# Reading Substitutions at a Minibinder's Interface with RsbW

The target is the serine/threonine-protein kinase RsbW from Nesterenkonia: MTADGGSRVTLTGAAELDFVDRVLAALDELFEAAGDLTEEDRTFFSLAVSEIITNIVTHSTCVGDAGVTVTADLTVDDGALSARFQDDAVPVTIDLRGAALPEELAESGRGLAIAKMALDQLSHEVNNGHIWTLVRRRR

The starting design is an 85-residue minibinder: PSRIERIARRMYRRYGHATPGATEEDYERFFRIAVERLRERRAQTPRDLYHVVQEVAEEYGEEFPKLQGRRAALVFLMMLANYFL

Predicted structure:
């Protein structure tokens, strides 16, 4: 019997803290379906996902009255763990190259540094909102 | 309040729902043990931090039964990374 879409899950929801929990639960289900991931990879990727999606729901500004919607695409394949988060918030450019975040975010903003440490690729772009791409190579 | 206490309080407020039954004092005490272990191991990498969390959780499992499992490990890895970085 073929799994529906193999090792991939897509979620859409409002940019709220309960969406973070939904994404992490979906990621756990994806890990269980894959069945061959190391606990270290599961933990570090979950850490990075948690930090990035929390950053989105905490800092997003809606364009209109409907609030911000986030779509999360989560994938596990033979070589990598991947996530793509797309939102429809007011665009904000974030510099991922620097060691420092804005000073007013120093203690709460360490999440991006933590995510960069857990990932092999972390990118952010503005495209009618934001697109975040996270990749951790396996093993 | 100490840096350990401030981080533990903040993380308990934010993530306490993921560790039902654990208290703010549980967070602070576990975190102090983990920080001391991090220093003893001279931990320098994210992998080192991960291993410290696993070691403390395993060694102190009976003292902190409500701080076991992956969700708890995730929270404490974040706390150590905030402290270490």
């Amino acid at each position: 019997m073929t799994a529906d879409g193999g090792s991939r899950v897509t979620l859409t929801g409002a940019a709220e803290l309960d969406f973070v929990d939904r994404v992490l639960a979906a990621l756990d289900e994806l890990f269980e379906a894959a069945g061959d991931l190391t606990e270290e990879d599961r933990t570090f990727f979950s850490l990075a996902v948690s930090e990035i999606i929390t950053n989105i729901v905490t800092h997003s500004t809606c364009v209109g009255d409907a609030g911000v919607t986030v779509t999360a695409d989560l994938t596990v394949d033979d070589g990598a763990l991947s996530a793509r988060f797309q939102d429809d918030a007011v665009p904000v450019t974030i510099d991922l190259r620097g060691a420092a975040l804005p000073e007013e975010l120093a203690e709460s903003g360490r999440g991006l540094a933590i995510a960069k440490m857990a990932l092999d690729q972390l990118s952010h772009e503005v495209n009618n909102g934001h697109i975040w791409t996270l990749v951790r190579r396996r093993r | 309040p100490s840096r350990i206490e401030r981080i533990a309080r903040r993380m308990y407020r934010r993530y306490g729902h993921a560790t039902p039954g654990a208290t703010e004092e549980d967070y602070e005490r576990f975190f102090r043990i983990a920080v001391e272990r991090l220093r003893e191991r001279r931990a320098q990498t994210p992998r080192d931090l991960y291993h410290v969390v696993q070691e403390v959780a395993e060694e102190y499992g009976e003292e902190f039964p409500k701080l076991q499992g992956r969700r708890a490990a995730l929270v404490f890895l974040m706390m150590l990374a905030n402290y270490f970085l």

The site is mostly helical. Target residues F44, L47, I114 and M117 offer nonpolar surface, while target D21, D28, E39, E40 and E107 carry negative charge. The binder meets them mainly with helices 1, 3 and 4. Below, residues belong to the binder unless marked as the target's.

Nothing here is measured in a lab: every structure and every outcome is a computed prediction. Each substitution is made on the working design, the best so far, and judged against it.

## Helix 1 and the C-terminus

The H17G variant, set against the starting design, is predicted to be an equivalent binder. Glycine gives up histidine's hydrogen bond to target D21, and L85 loses its backbone hydrogen bond to target R110. Neither bond seems essential here. The working design keeps H17.

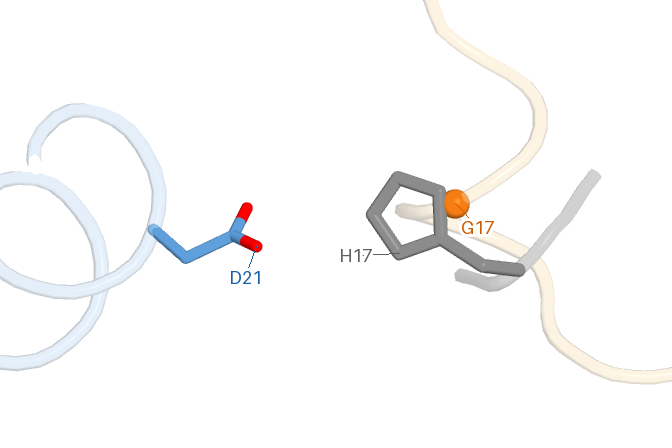
H17G beside target D21, with the old side chain gray, the new one orange and target residues blue. Here and below, any dashes link polar atoms that lie close in one sampled model; only those that persist from model to model count as bonds in the text.

With L85Q, predicted binding is diminished. Leucine rests against target I114 while its backbone bonds to target R110. Glutamine cannot be placed reliably, so the loss of nonpolar packing is only a plausible explanation. L85 stays.

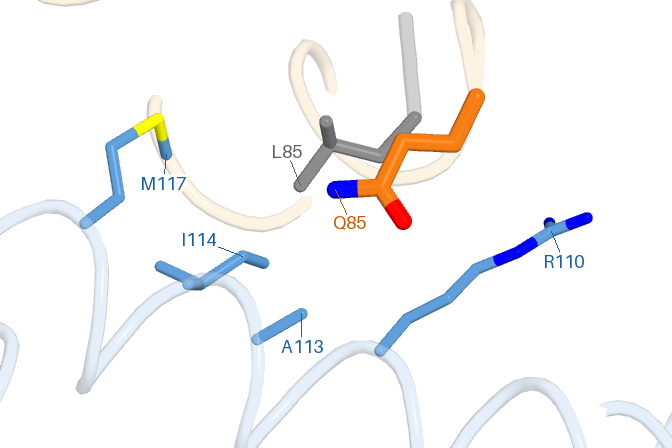
L85Q with target R110, A113, I114 and M117.

## Helices 4 and 1

Predicted affinity for the L74Q variant goes up sharply. Leucine lies against target S46 and L47. Glutamine still touches target L47, adds packing against target T43, and hydrogen-bonds to that threonine's backbone and to target S46. Elsewhere, R14 gains a salt bridge and Y15 a hydrogen bond to target E51, and R70 meets target T43. An amide may suit this partly polar spot, though the wider adjustment could matter as much. Q74 enters the working design.

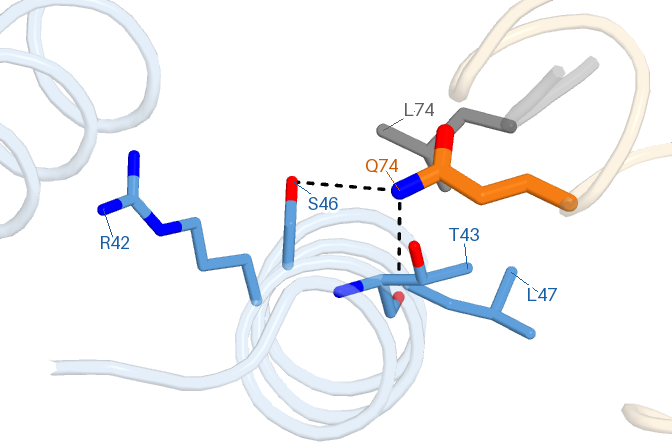
L74Q with target R42, T43, S46 and L47.

The R14Y variant, modelled in complex with the target, is seemingly a weaker binder. Arginine pairs with target E51, whereas tyrosine finds no lasting partner. A stiff aromatic ring may be poorly suited to reaching this polar patch. R14 stays.

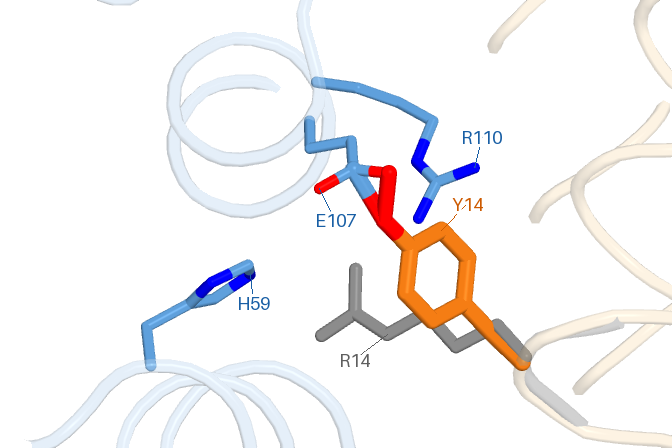
R14Y, with the old binder laid onto the new pose, near target H59, E107 and R110.

As I read the prediction, A81M is a gain for binding. Both residues touch target I114 and M117, but the longer, flexible methionine probably fills the space against them better. The gain comes even though Q74 loses its hydrogen bonds to target T43 and S46, along with its packing against the threonine. M81 is carried forward.

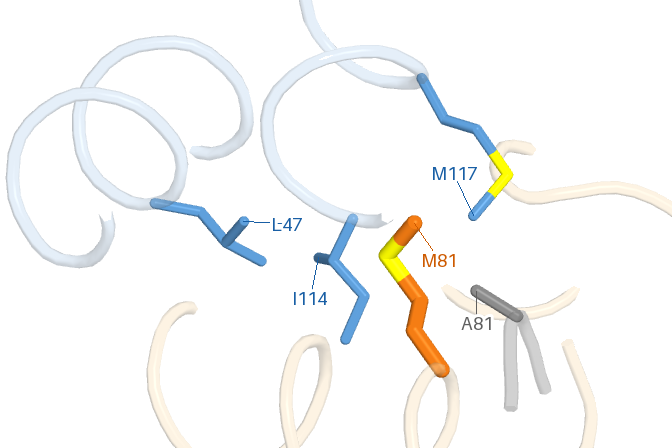
A81M with target L47, I114 and M117.

## Helices 3 and 2

Set against the working design, R47H is a weaker binder in the model. Both side chains lie against target E40, but arginine's salt bridge becomes a hydrogen bond. Histidine is shorter and mostly neutral, so it likely complements the carboxylate less well. R47 stays.

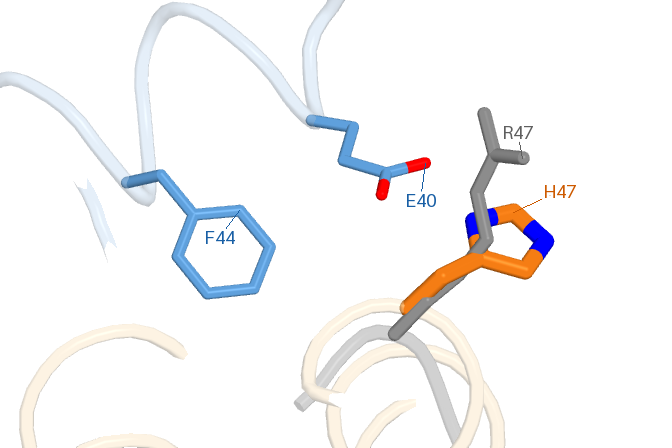
R47H with target E40 and F44.

With L38A, computed binding is enhanced. Neither residue at this helix 2 position holds a contact with the target. Elsewhere, Y50 gains a hydrogen bond to the backbone of target E40, and P46 leaves target M117. The binder's helices may settle differently, but the contacts do not establish a cause. A38 joins Q74 and M81 in the working design.

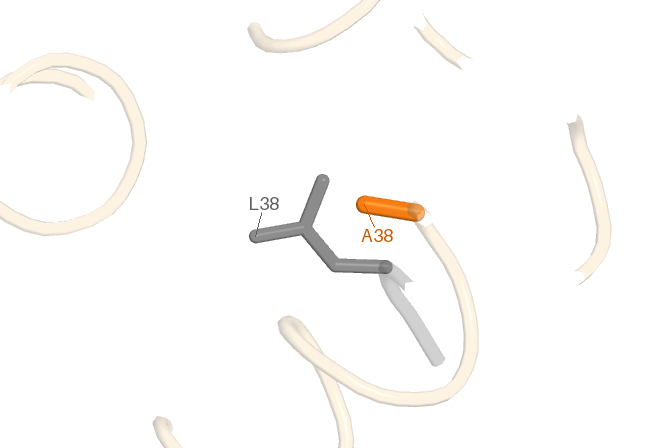
L38A, with no target residue close enough to draw.

## Around target F44, L47 and M117

Predicted affinity for L85F stays about the same. In this background, leucine leans on target M117 and bonds through its backbone to target R110, and phenylalanine does both too. Either nonpolar side chain appears to serve, and L85 is retained.

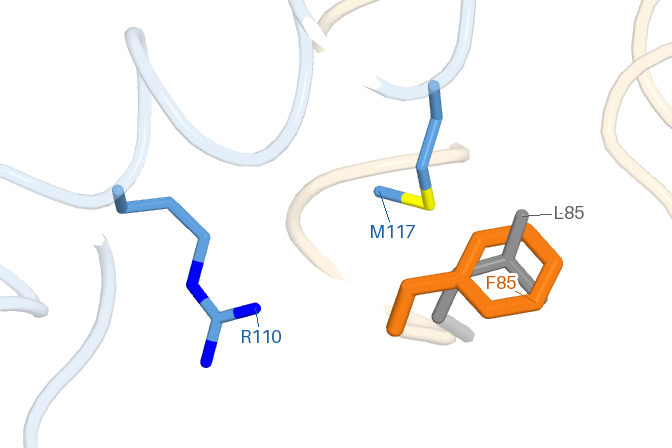
L85F with target R110 and M117.

Modelled in the complex, L77F looks like a much weaker binder. The ring keeps leucine's contacts with target F44 and L47 and also reaches target M117. Other contacts shift: R71 gains a hydrogen bond to target S50, for example, but target E40 loses its packing with R47 and its bond to Y50. The extra bulk may push neighbouring parts of the interface out of place. L77 stays.

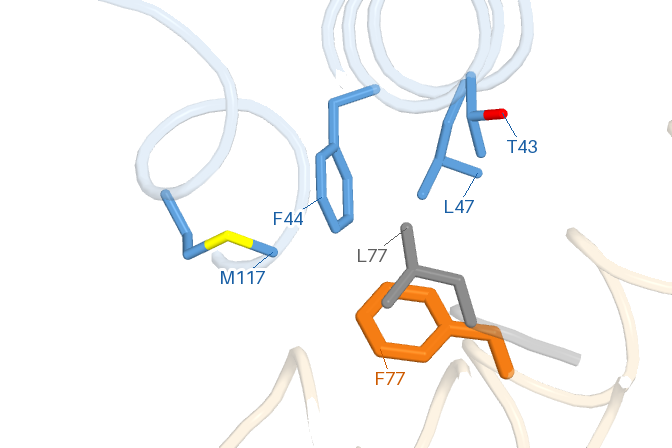
L77F with target T43, F44, L47 and M117.

I read R47Y as a large loss for predicted binding. Tyrosine touches target E40 and F44 but cannot replace arginine's salt bridge, and Y50 loses its bond to the backbone of target E40. Together with R47H, this suggests that positive charge matters more here than added packing. R47 is kept.

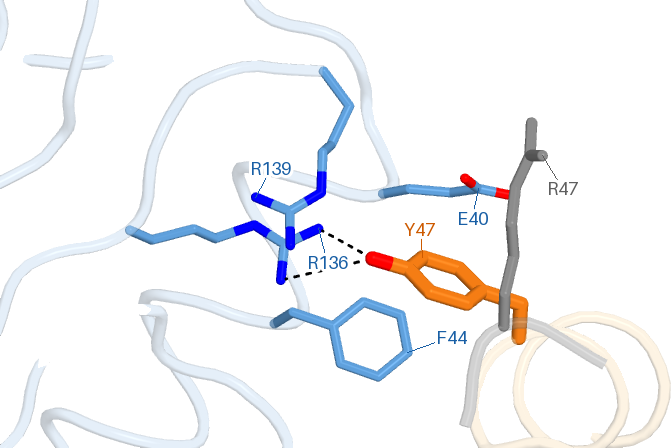
R47Y with target E40, F44, R136 and R139.

The M78I variant is expected to bind more weakly than the working design. Methionine spans target L47, E51 and I114, while isoleucine reaches only the first two. N82 also parts from target I114. Both side chains are nonpolar, so reach and flexibility probably make the difference. M78 stays.

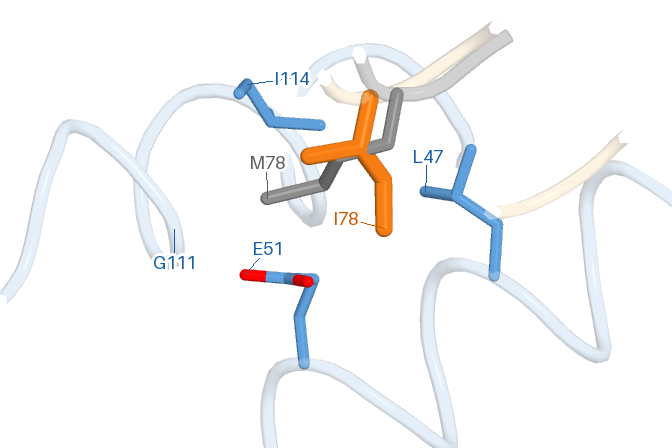
M78I with target L47, E51, G111 and I114.

## Helix 3 and the helix 1 edge

With G61R, modelled binding is preserved. Neither residue at this helix 3 position engages the target steadily, so the added charge has no partner there. R71 loses a hydrogen bond to the backbone of target L24 at no evident cost. G61 remains.

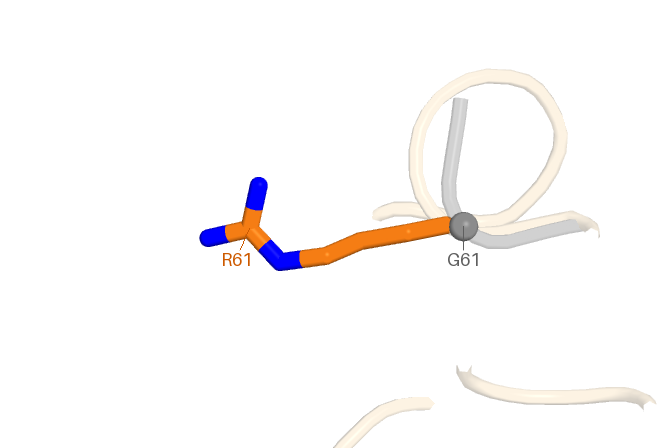
G61R, with no target residue near enough to show.

Computed affinity for R14Q is essentially unchanged. Arginine forms a salt bridge with target E51 and both hydrogen-bonds to and rests on target T54, while glutamine only grazes that threonine. The salt bridge therefore seems dispensable, and the earlier R14Y result may reflect the ring more than the missing charge, although the backgrounds differ. R14 remains.

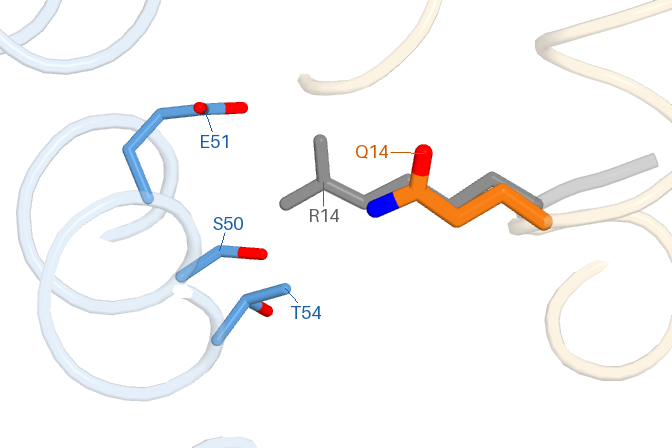
R14Q with target S50, E51 and T54.

## Around target T43

In the modelled complex, Q74V is seemingly no different as a binder. Valine keeps the contacts with target S46 and L47 and adds target T43, but lacks the hydrogen bond that glutamine now makes to target S50. A polar side chain is apparently not required here. The working design keeps Q74.

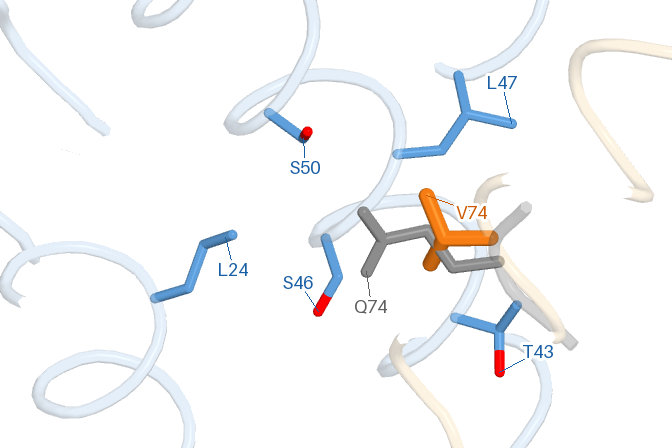
Q74V with target L24, T43, S46, L47 and S50.

The way I see the prediction, L77Y is a heavy loss for binding. Tyrosine touches target F44 and L47 just as leucine does, yet P46 leaves target F44, and Y50 and R71 lose their bonds to the target backbone. As with phenylalanine, a ring seems too bulky for this position. L77 is kept.

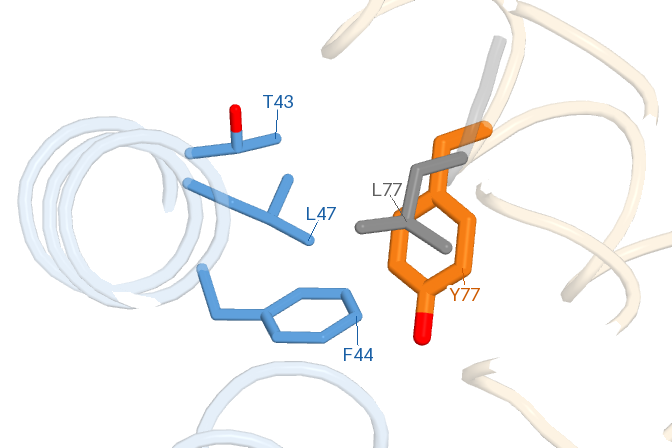
L77Y with target T43, F44 and L47.

Against the working design, Y50N is predicted to be a far weaker binder. Tyrosine covers target E40, T43 and F44 and hydrogen-bonds to the glutamate's backbone. Asparagine merely brushes target E39 and T43, and R70 loses its salt bridge to target E39. The small amide probably cannot supply the ring's surface or reach. Y50 stays.

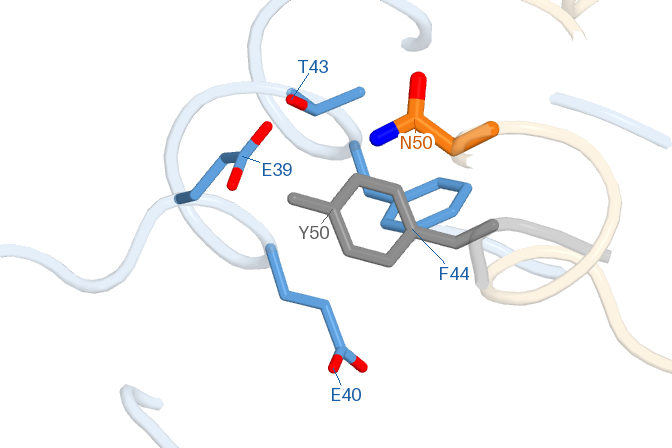
Y50N with target E39, E40, T43 and F44.

With Q74L, which restores the starting residue, predicted binding is greatly diminished. Leucine touches target T43, S46 and L47 without glutamine's bond to target S50, but the same is true of the tolerated valine. Here, however, Y50 also loses its hold on target E40, and R70 leaves target F31. Leucine's branched end, farther from the backbone than valine's, may fit badly and unsettle its neighbours. Q74 stays.

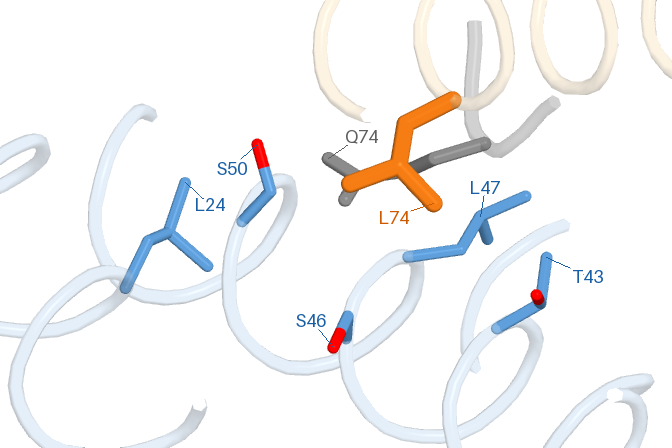
Q74L with target L24, T43, S46, L47 and S50.

## The whole interface

The best design overall carries L38A, L74Q and A81M: PSRIERIARRMYRRYGHATPGATEEDYERFFRIAVERARERRAQTPRDLYHVVQEVAEEYGEEFPKLQGRRAAQVFLMMLMNYFL

It is predicted to bind far better than the starting design, and its interface is modelled with confidence.

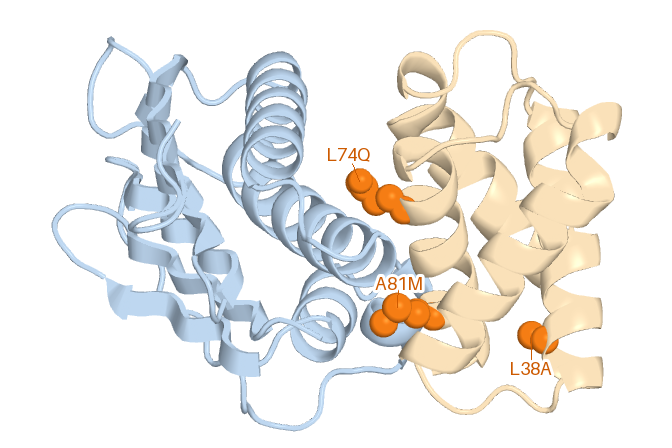
The final complex, with the target pale blue, the binder pale orange and side chains that differ from the start as orange spheres.

The predictions favor nonpolar side chains of the right shape along helix 4: leucine at 77 against target F44 and L47, and methionines at 78 and 81 reaching target I114. On helix 3, they favor arginine at 47 to pair with target E40 and tyrosine at 50 to cover the surface beside it. Position 74 takes glutamine or valine, position 85 takes leucine or phenylalanine, and alanine is preferred to leucine at 38, away from the contact surface. The hydrogen bond of H17 and the salt bridge of R14 appear to matter less.

The predictions argue most strongly against aromatic rings at 77, leucine at 74, tyrosine at 47 and asparagine at 50. They also disfavor histidine at 47, isoleucine at 78, tyrosine at 14 and glutamine at 85. On this target, a side chain that touches more residues can still lower predicted affinity, especially when the contacts around target E40 give way.